# Nanobody variants against inosine-5'-monophosphate dehydrogenase from Bacillota

Target sequence: MNIAFFLTPKKDVICLTPNATMRQALERMEYHRYTAVPIIDDEGRYVGTITEGDLLWMLKNTPDLNFKNTSKILLKDIPRHMDNKAVSINANIEDLISISVNQNFLPVIDDQNVFIGIIKRSDIINYCYNSMFKCLEANNT

Starting nanobody, numbered sequentially along the chain: QLQLVESGGGLVQAGGSMRLSCAASRNIAHMQVGWHRQAPGKQRELVAKIIGELLSYADSVKGRFTISRDNTKNTVYLQMNSLKVEDTAVYYCAAIPGLSPKRYWGQGTQVTVSS

The predicted pose of the binder on its target:
Amino acid sequence: MNIAFFLTPKKDVICLTPNATMRQALERMEYHRYTAVPIIDDEGRYVGTITEGDLLWMLKNTPDLNFKNTSKILLKDIPRHMDNKAVSINANIEDLISISVNQNFLPVIDDQNVFIGIIKRSDIINYCYNSMFKCLEANNT
Amino acid sequence: QLQLVESGGGLVQAGGSMRLSCAASRNIAHMQVGWHRQAPGKQRELVAKIIGELLSYADSVKGRFTISRDNTKNTVYLQMNSLKVEDTAVYYCAAIPGLSPKRYWGQGTQVTVSS
């Protein structure tokens, strides 16, 4: 199965760059209601994922950091708590299922680590669900 | 990998000044870097750190200590002025590479403030 079938392409994904500010990340997450956003460098490569949790713990654990001065912090300066593992565009469905156990979305990259888009856990679940129904229908005939 | 080596510690009289240095084995320009300290019988505590353009200080050292870095020398500094006996501790350099969960520590340098 070609996993491109499940792809939400890069043009439809809200991304940030390593040089984006913490303020920009907070505003993008709030506006779009996202809890996590991929970070893509100037060459289009997947660098990692920044989460609301990463930002929350920065605020809690950094004296003198508050919502008024988050523009002083770049995303590349922020420690990550967890990262979303990327998958190759050439990966098979079994690779997607195993990774999606622990990730809400899967960043998709090519052989050059260039970010192509994401696959949502929900899309994988819907595929498995529909495949199960198709199998059940075939057995009834 | 990142190696951090502190220097500049020693004995100083109360009211005096001291400057600590932390040499890093590679570029630290985009890392969160800082200093922590541990007094005898106490937990390690944050003293100061640099994140991007932000300088952050514990309340107990504000106005007396200044953190800085020289990215061309891969070195972090802690200038300590108006030292008090309660500043006596082992001082540890710390760094977190950007977009990484890993924190690196130096071996520590002893600072002793005598009355």
């Amino acid at each position: 199965m070609n996993i491109a079938f499940f792809l939400t392409p890069k043009k439809d994904v809200i991304c940030l760059t390593p040089n984006a500010t913490m303020r920009q990340a907070l505003e993008r997450m709030e506006y779009h209601r996202y809890t996590a956003v991929p970070i893509i460098d100037d060459e289009g490569r997947y660098v990692g994922t920044i989460t609301e949790g990463d930002l929350l713990w920065m605020l809690k654990n950094t004296p003198d950091l508050n919502f008024k001065n988050t523009s002083k912090i770049l995303l590349k300066d922020i420690p990550r708590h967890m990262d979303n593992k990327a998958v190759s565009i050439n990966a098979n469905i079994e690779d997607l299922i195993s990774i999606s156990v622990n990730q809400n979305f899967l960043p998709v990259i090519d052989d050059q680590n260039v970010f192509i888009g994401i696959i949502k856990r929900s899309d994988i679940i819907n595929y498995c669900y529909n495949s199960m129904f198709k199998c059940l229908e075939a057995n009834n005939t | 990998q990142l190696q951090l080596v502190e220097s500049g510690g020693g004995l100083v009289q109360a009211g005096g000044s001291m400057r600590l240095s932390c040499a890093a084995s590679r570029n630290i320009a985009h890392m969160q870097v800082g200093w922590h300290r541990q007094a005898p019988g106490k937990q390690r505590e944050l003293v100061a750190k640099i994140i991007g353009e932000l300088l952050s200080y514990a309340d107990s050292v504000k106005g007396r200590f200044t953190i800085s870095r020289d990215n061309t020398k891969n070195t972090v500094y802690l200038q300590m002025n108006s030292l008090k006996v309660e500043d006596t501790a082992v001082y540890y350099c710390a760094a977190i590479p950007g977009l990484s969960p890993k924190r690196y520590w130096g071996q520590g340098t002893q600072v002793t403030v005598s009355s």

All structures and binding effects described here are computed predictions, not measurements.

## Trial 1: S to G at position 100

Binder S100, in CDR3, only grazes target I78, P79 and R80. Assessed with glycine here, the binder is predicted to underperform the starting design. G100 makes no lasting contact, and added loop flexibility may explain the loss.

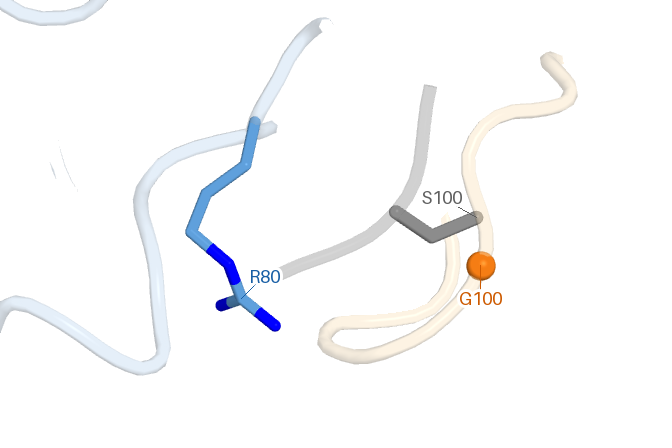
S to G at position 100 near target R80, with the old side chain gray, the new one orange and target residues blue. These views use one predicted model apiece and draw its polar contacts as dashes; the description keeps to bonds found in a majority of the models.

## Trial 2: S to Y at position 56

Binder S56, in CDR2, hydrogen-bonds to the backbone of target P63. With tyrosine, the binder is expected to bind far less avidly. No reliable pose emerges; the ring probably cannot place its hydroxyl where serine does.

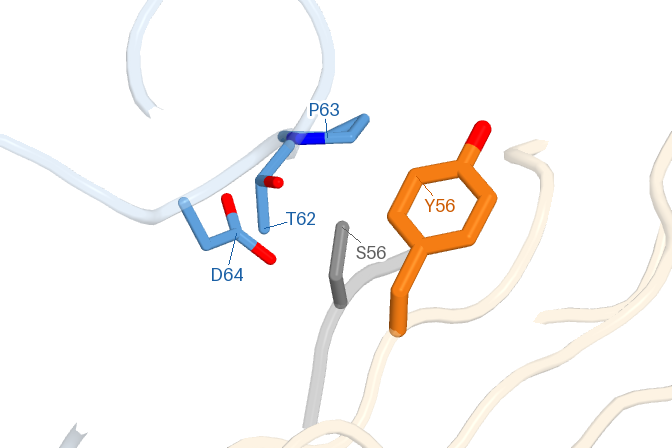
S to Y at position 56, with target T62, P63 and D64.

## Trial 3: L to G at position 99 and P to Y at position 101

In CDR3, binder L99 rests against target K76 and R80, and its backbone hydrogen-bonds to I78 and R80. Binder P101 brushes target R80 and H81. The pair seems to help predicted binding, and this variant becomes the current lead.

G99 touches the target only lightly, while Y101 lies against target P79, R80 and H81. Either a more pliable loop or the aromatic packing could contribute, and this comparison cannot separate them.

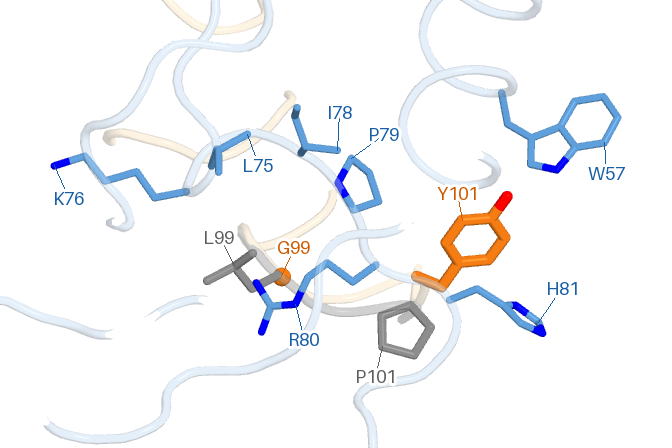
L to G at position 99 and P to Y at position 101, with target residues including K76 and I78 to H81.

## Trial 4: L to V at position 54

Binder L54, in CDR2, contacts target D64, L65 and I73. Assessed with valine, the binder outperforms the current lead in the predictions, and the mutation is carried forward.

V54 sits against target L65, K72 and I73. Binder I51 exchanges contact with target T62 for D77, and binder S100 gains a main-chain hydrogen bond with target R80. The shorter hydrophobic side chain may let both loops settle more favorably.

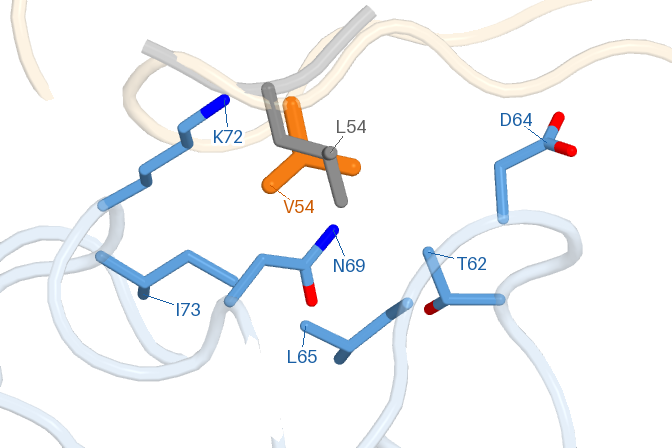
L to V at position 54, with target residues including D64, L65, K72 and I73.

## Trial 5: I to W at position 96

Binder I96, in CDR3, packs against target P79. With tryptophan, the modelled binder may well bind far less avidly.

W96 finds no stable partner. Binder H30 and S100 lose their hydrogen bonds to target D77 and R80, respectively, and binder V54 leaves target L65. The bulky indole probably disturbs the seating of all three loops.

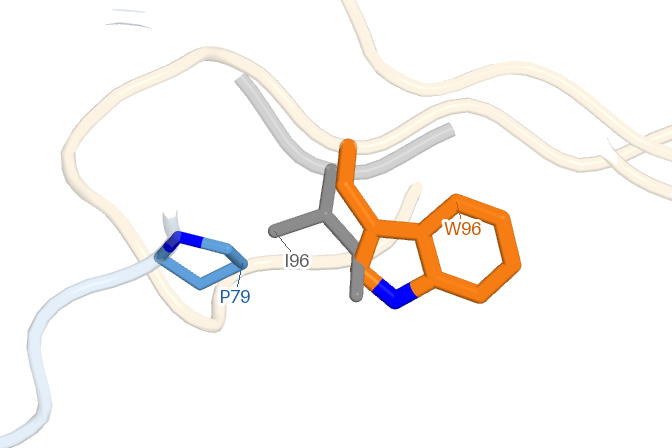
I to W at position 96, with target P79.

## Trial 6: S to R at position 56

In the current lead, S56 both touches target P63 and hydrogen-bonds to its backbone. Arginine seems to hurt predicted binding severely. The complex cannot be modelled with confidence, plausibly because a long, charged side chain cannot reproduce serine's close approach.

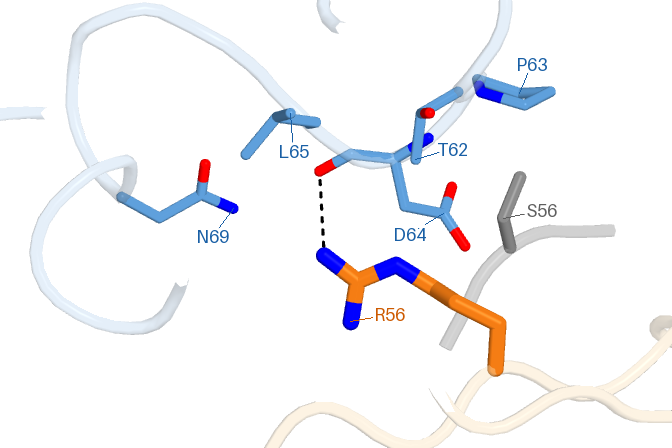
S to R at position 56, with target T62 to L65 and N69.

## Trial 7: I to V at position 51 and V to D at position 54

In CDR2, binder I51 contacts target M58, I73 and D77, while binder V54 contacts target L65, K72 and I73. Assessed together, the mutations give a binder predicted to fall far below the current lead.

No dependable pose is found. Burying a carboxylate against hydrophobic residues is probably costly, although shortening I51 may also matter.

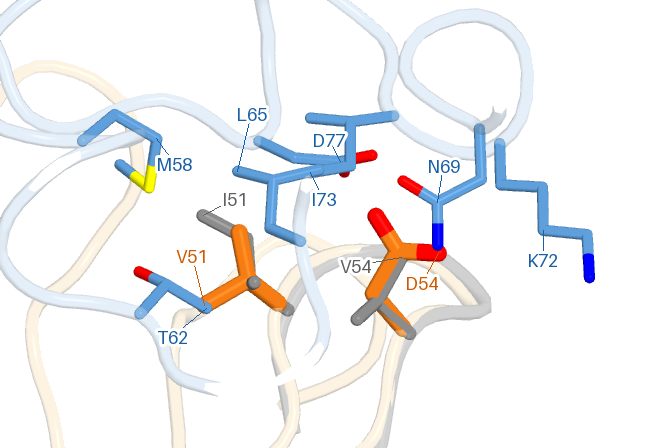
I to V at position 51 and V to D at position 54, overlaid on the earlier design's pose, with target residues including M58, L65, K72 and I73.

## Trial 8: S to L at position 56

Leucine replaces the binder serine that bonds to the backbone of target P63. With this mutation, binding is expected to be far weaker, and the binder's placement is uncertain. Aromatic, charged and aliphatic replacements all fare poorly, suggesting a need for a small hydrogen-bonding residue.

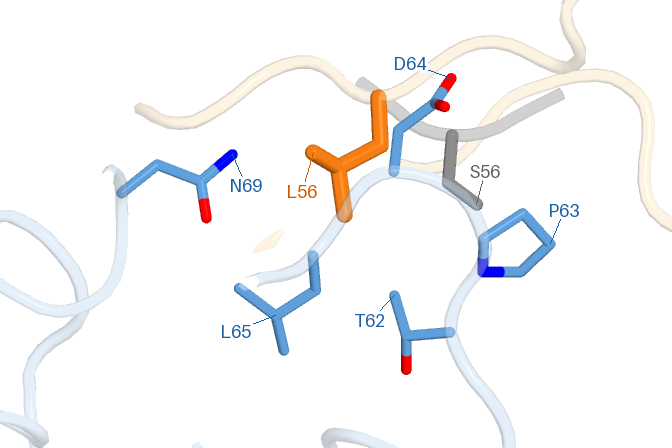
S to L at position 56, with target T62 to L65 and N69.

## Trial 9: Y to P at position 101

Binder Y101 now lies against target R80 and H81. Restoring proline seems to help predicted binding, and the variant becomes the current lead.

P101 contacts only target H81, so added packing does not explain the gain; proline may instead stiffen CDR3 in a useful shape. The result suggests that G99 supplies the benefit in trial 3.

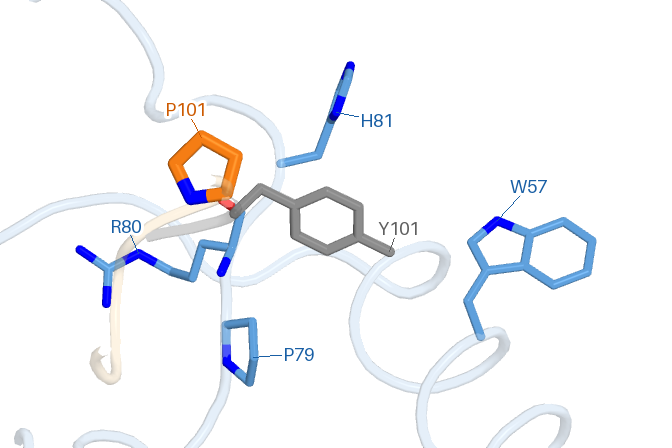
Y to P at position 101, with target W57, P79, R80 and H81.

## Trial 10: G to E at position 52

Binder G52, in CDR2, skims target K72 and D77. Assessed with glutamate, the binder is predicted to underperform the current lead by a wide margin. There is no reliable pose to inspect, but crowding, repulsion from target D77 or a strained turn could each be responsible.

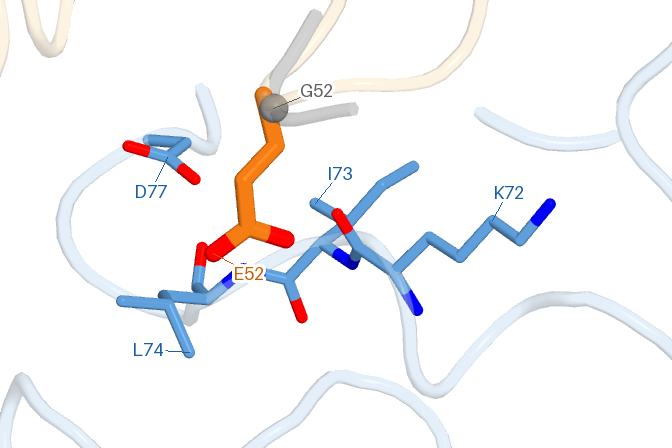
G to E at position 52, overlaid on the earlier design's pose, with target K72, I73, L74 and D77.

## Trial 11: S to W at position 100

Binder S100 shares a main-chain hydrogen bond with target R80. With tryptophan, the modelled binder may well bind less avidly. W100 keeps that bond and adds nothing, so the contacts leave the decline unexplained. Since glycine also fares worse, serine may best suit the loop's conformation.

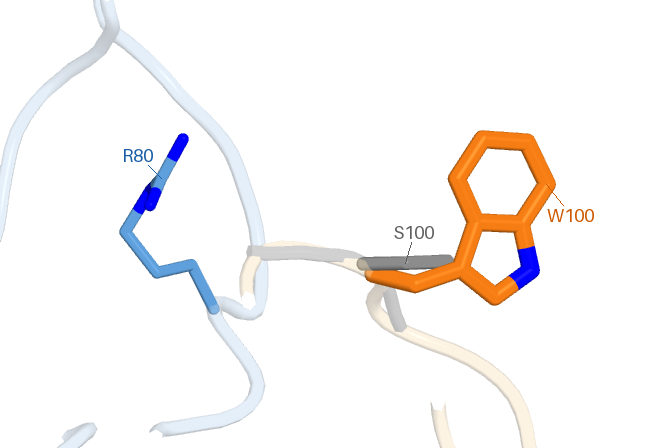
S to W at position 100, with target R80.

## Trial 12: H to R at position 30

Binder H30, in CDR1, rests on target K76 and hydrogen-bonds to D77. Arginine seems to hurt predicted binding greatly.

R30 still touches target K76, but brings a like charge close to it and lacks the D77 bond. Binder V54 leaves target L65, and the CDR3 backbone bonds to target I78 and R80 disappear. Repulsion probably shifts the wider interface.

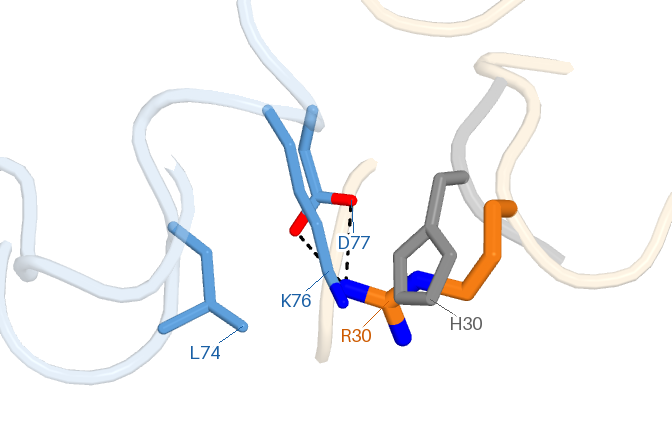
H to R at position 30, with target L74, K76 and D77.

## Trial 13: G to A at position 99

In the current lead, G99 forms a main-chain hydrogen bond with target I78. Assessed with alanine, the binder is computed to perform far worse.

A99 instead touches target R80 and bonds to its backbone, while binder S100 loses its own bond there. Binder I51 moves from target D77 to T62. The added methyl group appears to shift how CDR3 aligns with the target loop.

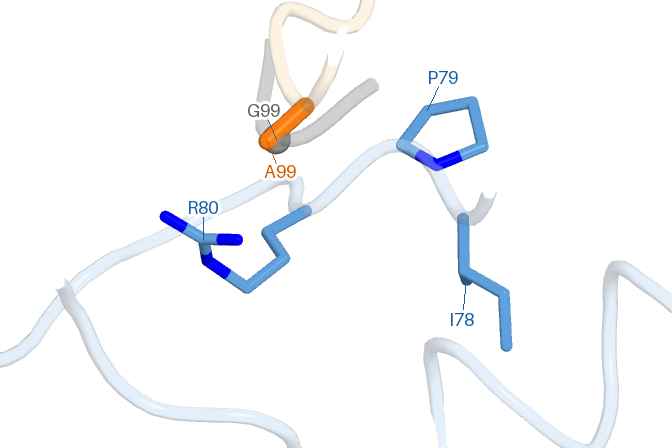
G to A at position 99, with target I78, P79 and R80.

## Trial 14: L to I at position 55 and G to I at position 99

Binder L55, in CDR2, lightly touches target P63 and D64, while binder G99 bonds to the backbone of target I78. With both mutations, the binder is expected to bind far less avidly. No trustworthy pose results. Bulk at position 99 is a plausible cause, given the alanine result, but neither mutation is isolated.

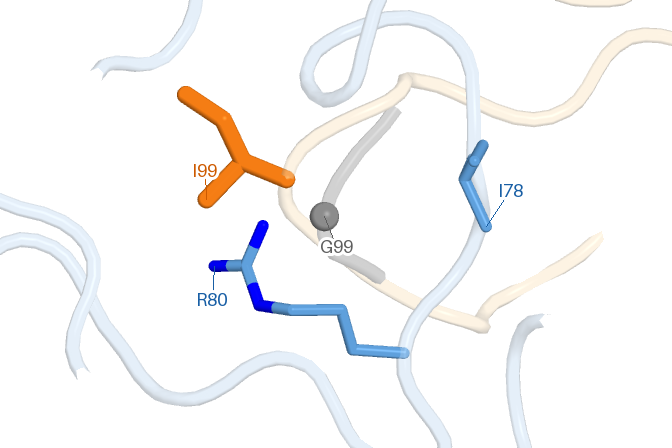
G to I at position 99, with target I78 and R80.

## Trial 15: L to I at position 55 and G to D at position 99

The same mutation of binder L55, beside target P63 and D64, now accompanies aspartate in place of the glycine that pairs with target I78. The combination seems to hurt predicted binding sharply. The pose is again unresolved, consistent with a preference for glycine at position 99, although the shared I55 could contribute.

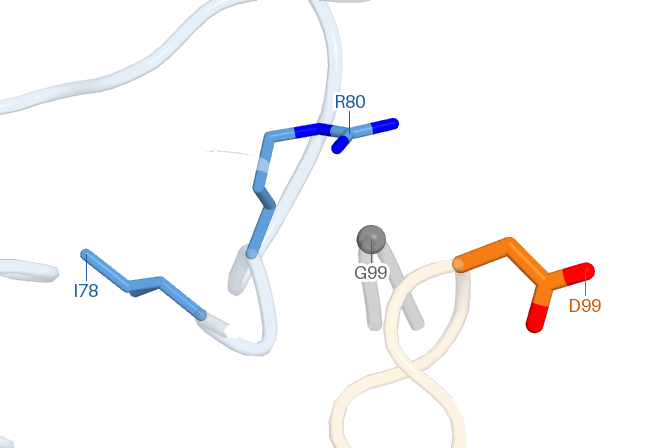
G to D at position 99, with target I78 and R80.

## Trial 16: G to D at position 98

Binder G98, in CDR3, makes glancing contact with target K76 through P79. Assessed with aspartate, the binder is predicted to trail the current lead by a large margin.

D98 grazes only target K76. Binder H30 and G99 lose their hydrogen bonds to target D77 and I78, respectively, and binder V54 leaves target L65. Added bulk and negative charge near target D77 may push the loop away.

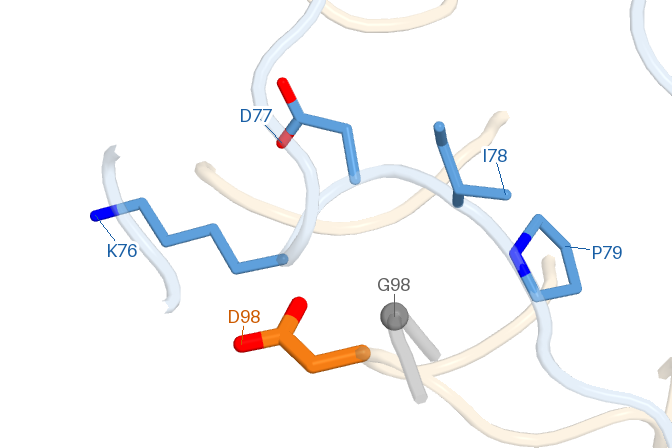
G to D at position 98, with target K76, D77, I78 and P79.

## Final design: L to V at position 54 and L to G at position 99

The best design is the trial 9 variant, which has a confidently modelled interface and is predicted to bind far better than the starting nanobody.

Final sequence: QLQLVESGGGLVQAGGSMRLSCAASRNIAHMQVGWHRQAPGKQRELVAKIIGEVLSYADSVKGRFTISRDNTKNTVYLQMNSLKVEDTAVYYCAAIPGGSPKRYWGQGTQVTVSS

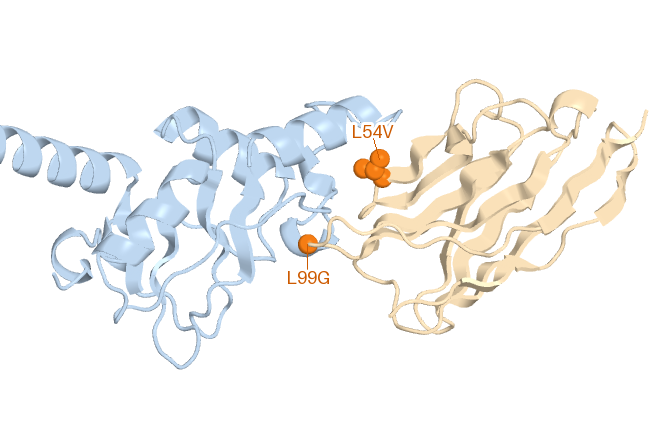
The final complex, with the target pale blue, the binder pale orange and side chains that differ from the start as orange spheres.

In CDR2, the predictions favor hydrophobic I51 and compact V54 against target M58, L65 and I73, with glycine at position 52 and a small, polar S56 bonding to the backbone of target P63. Several polar contacts, untested here, surround this patch: binder K49 with target N61 and T62, the binder E53 backbone with target K72, and both the binder Y57 backbone and framework K62 with target D64, the latter through a salt bridge.

In CDR3, the predictions favor backbone pairing over added bulk. Binder G99 and S100 pair with target I78 and R80, flanked by G98 and P101, while binder I96 rests on target P79. In CDR1, they favor histidine at position 30, beside target K76 and D77.

They disfavor larger residues at binder positions 56, 96, 99 and 100, glycine at 100, arginine at 30, and acidic residues at 52, 98 and probably 54.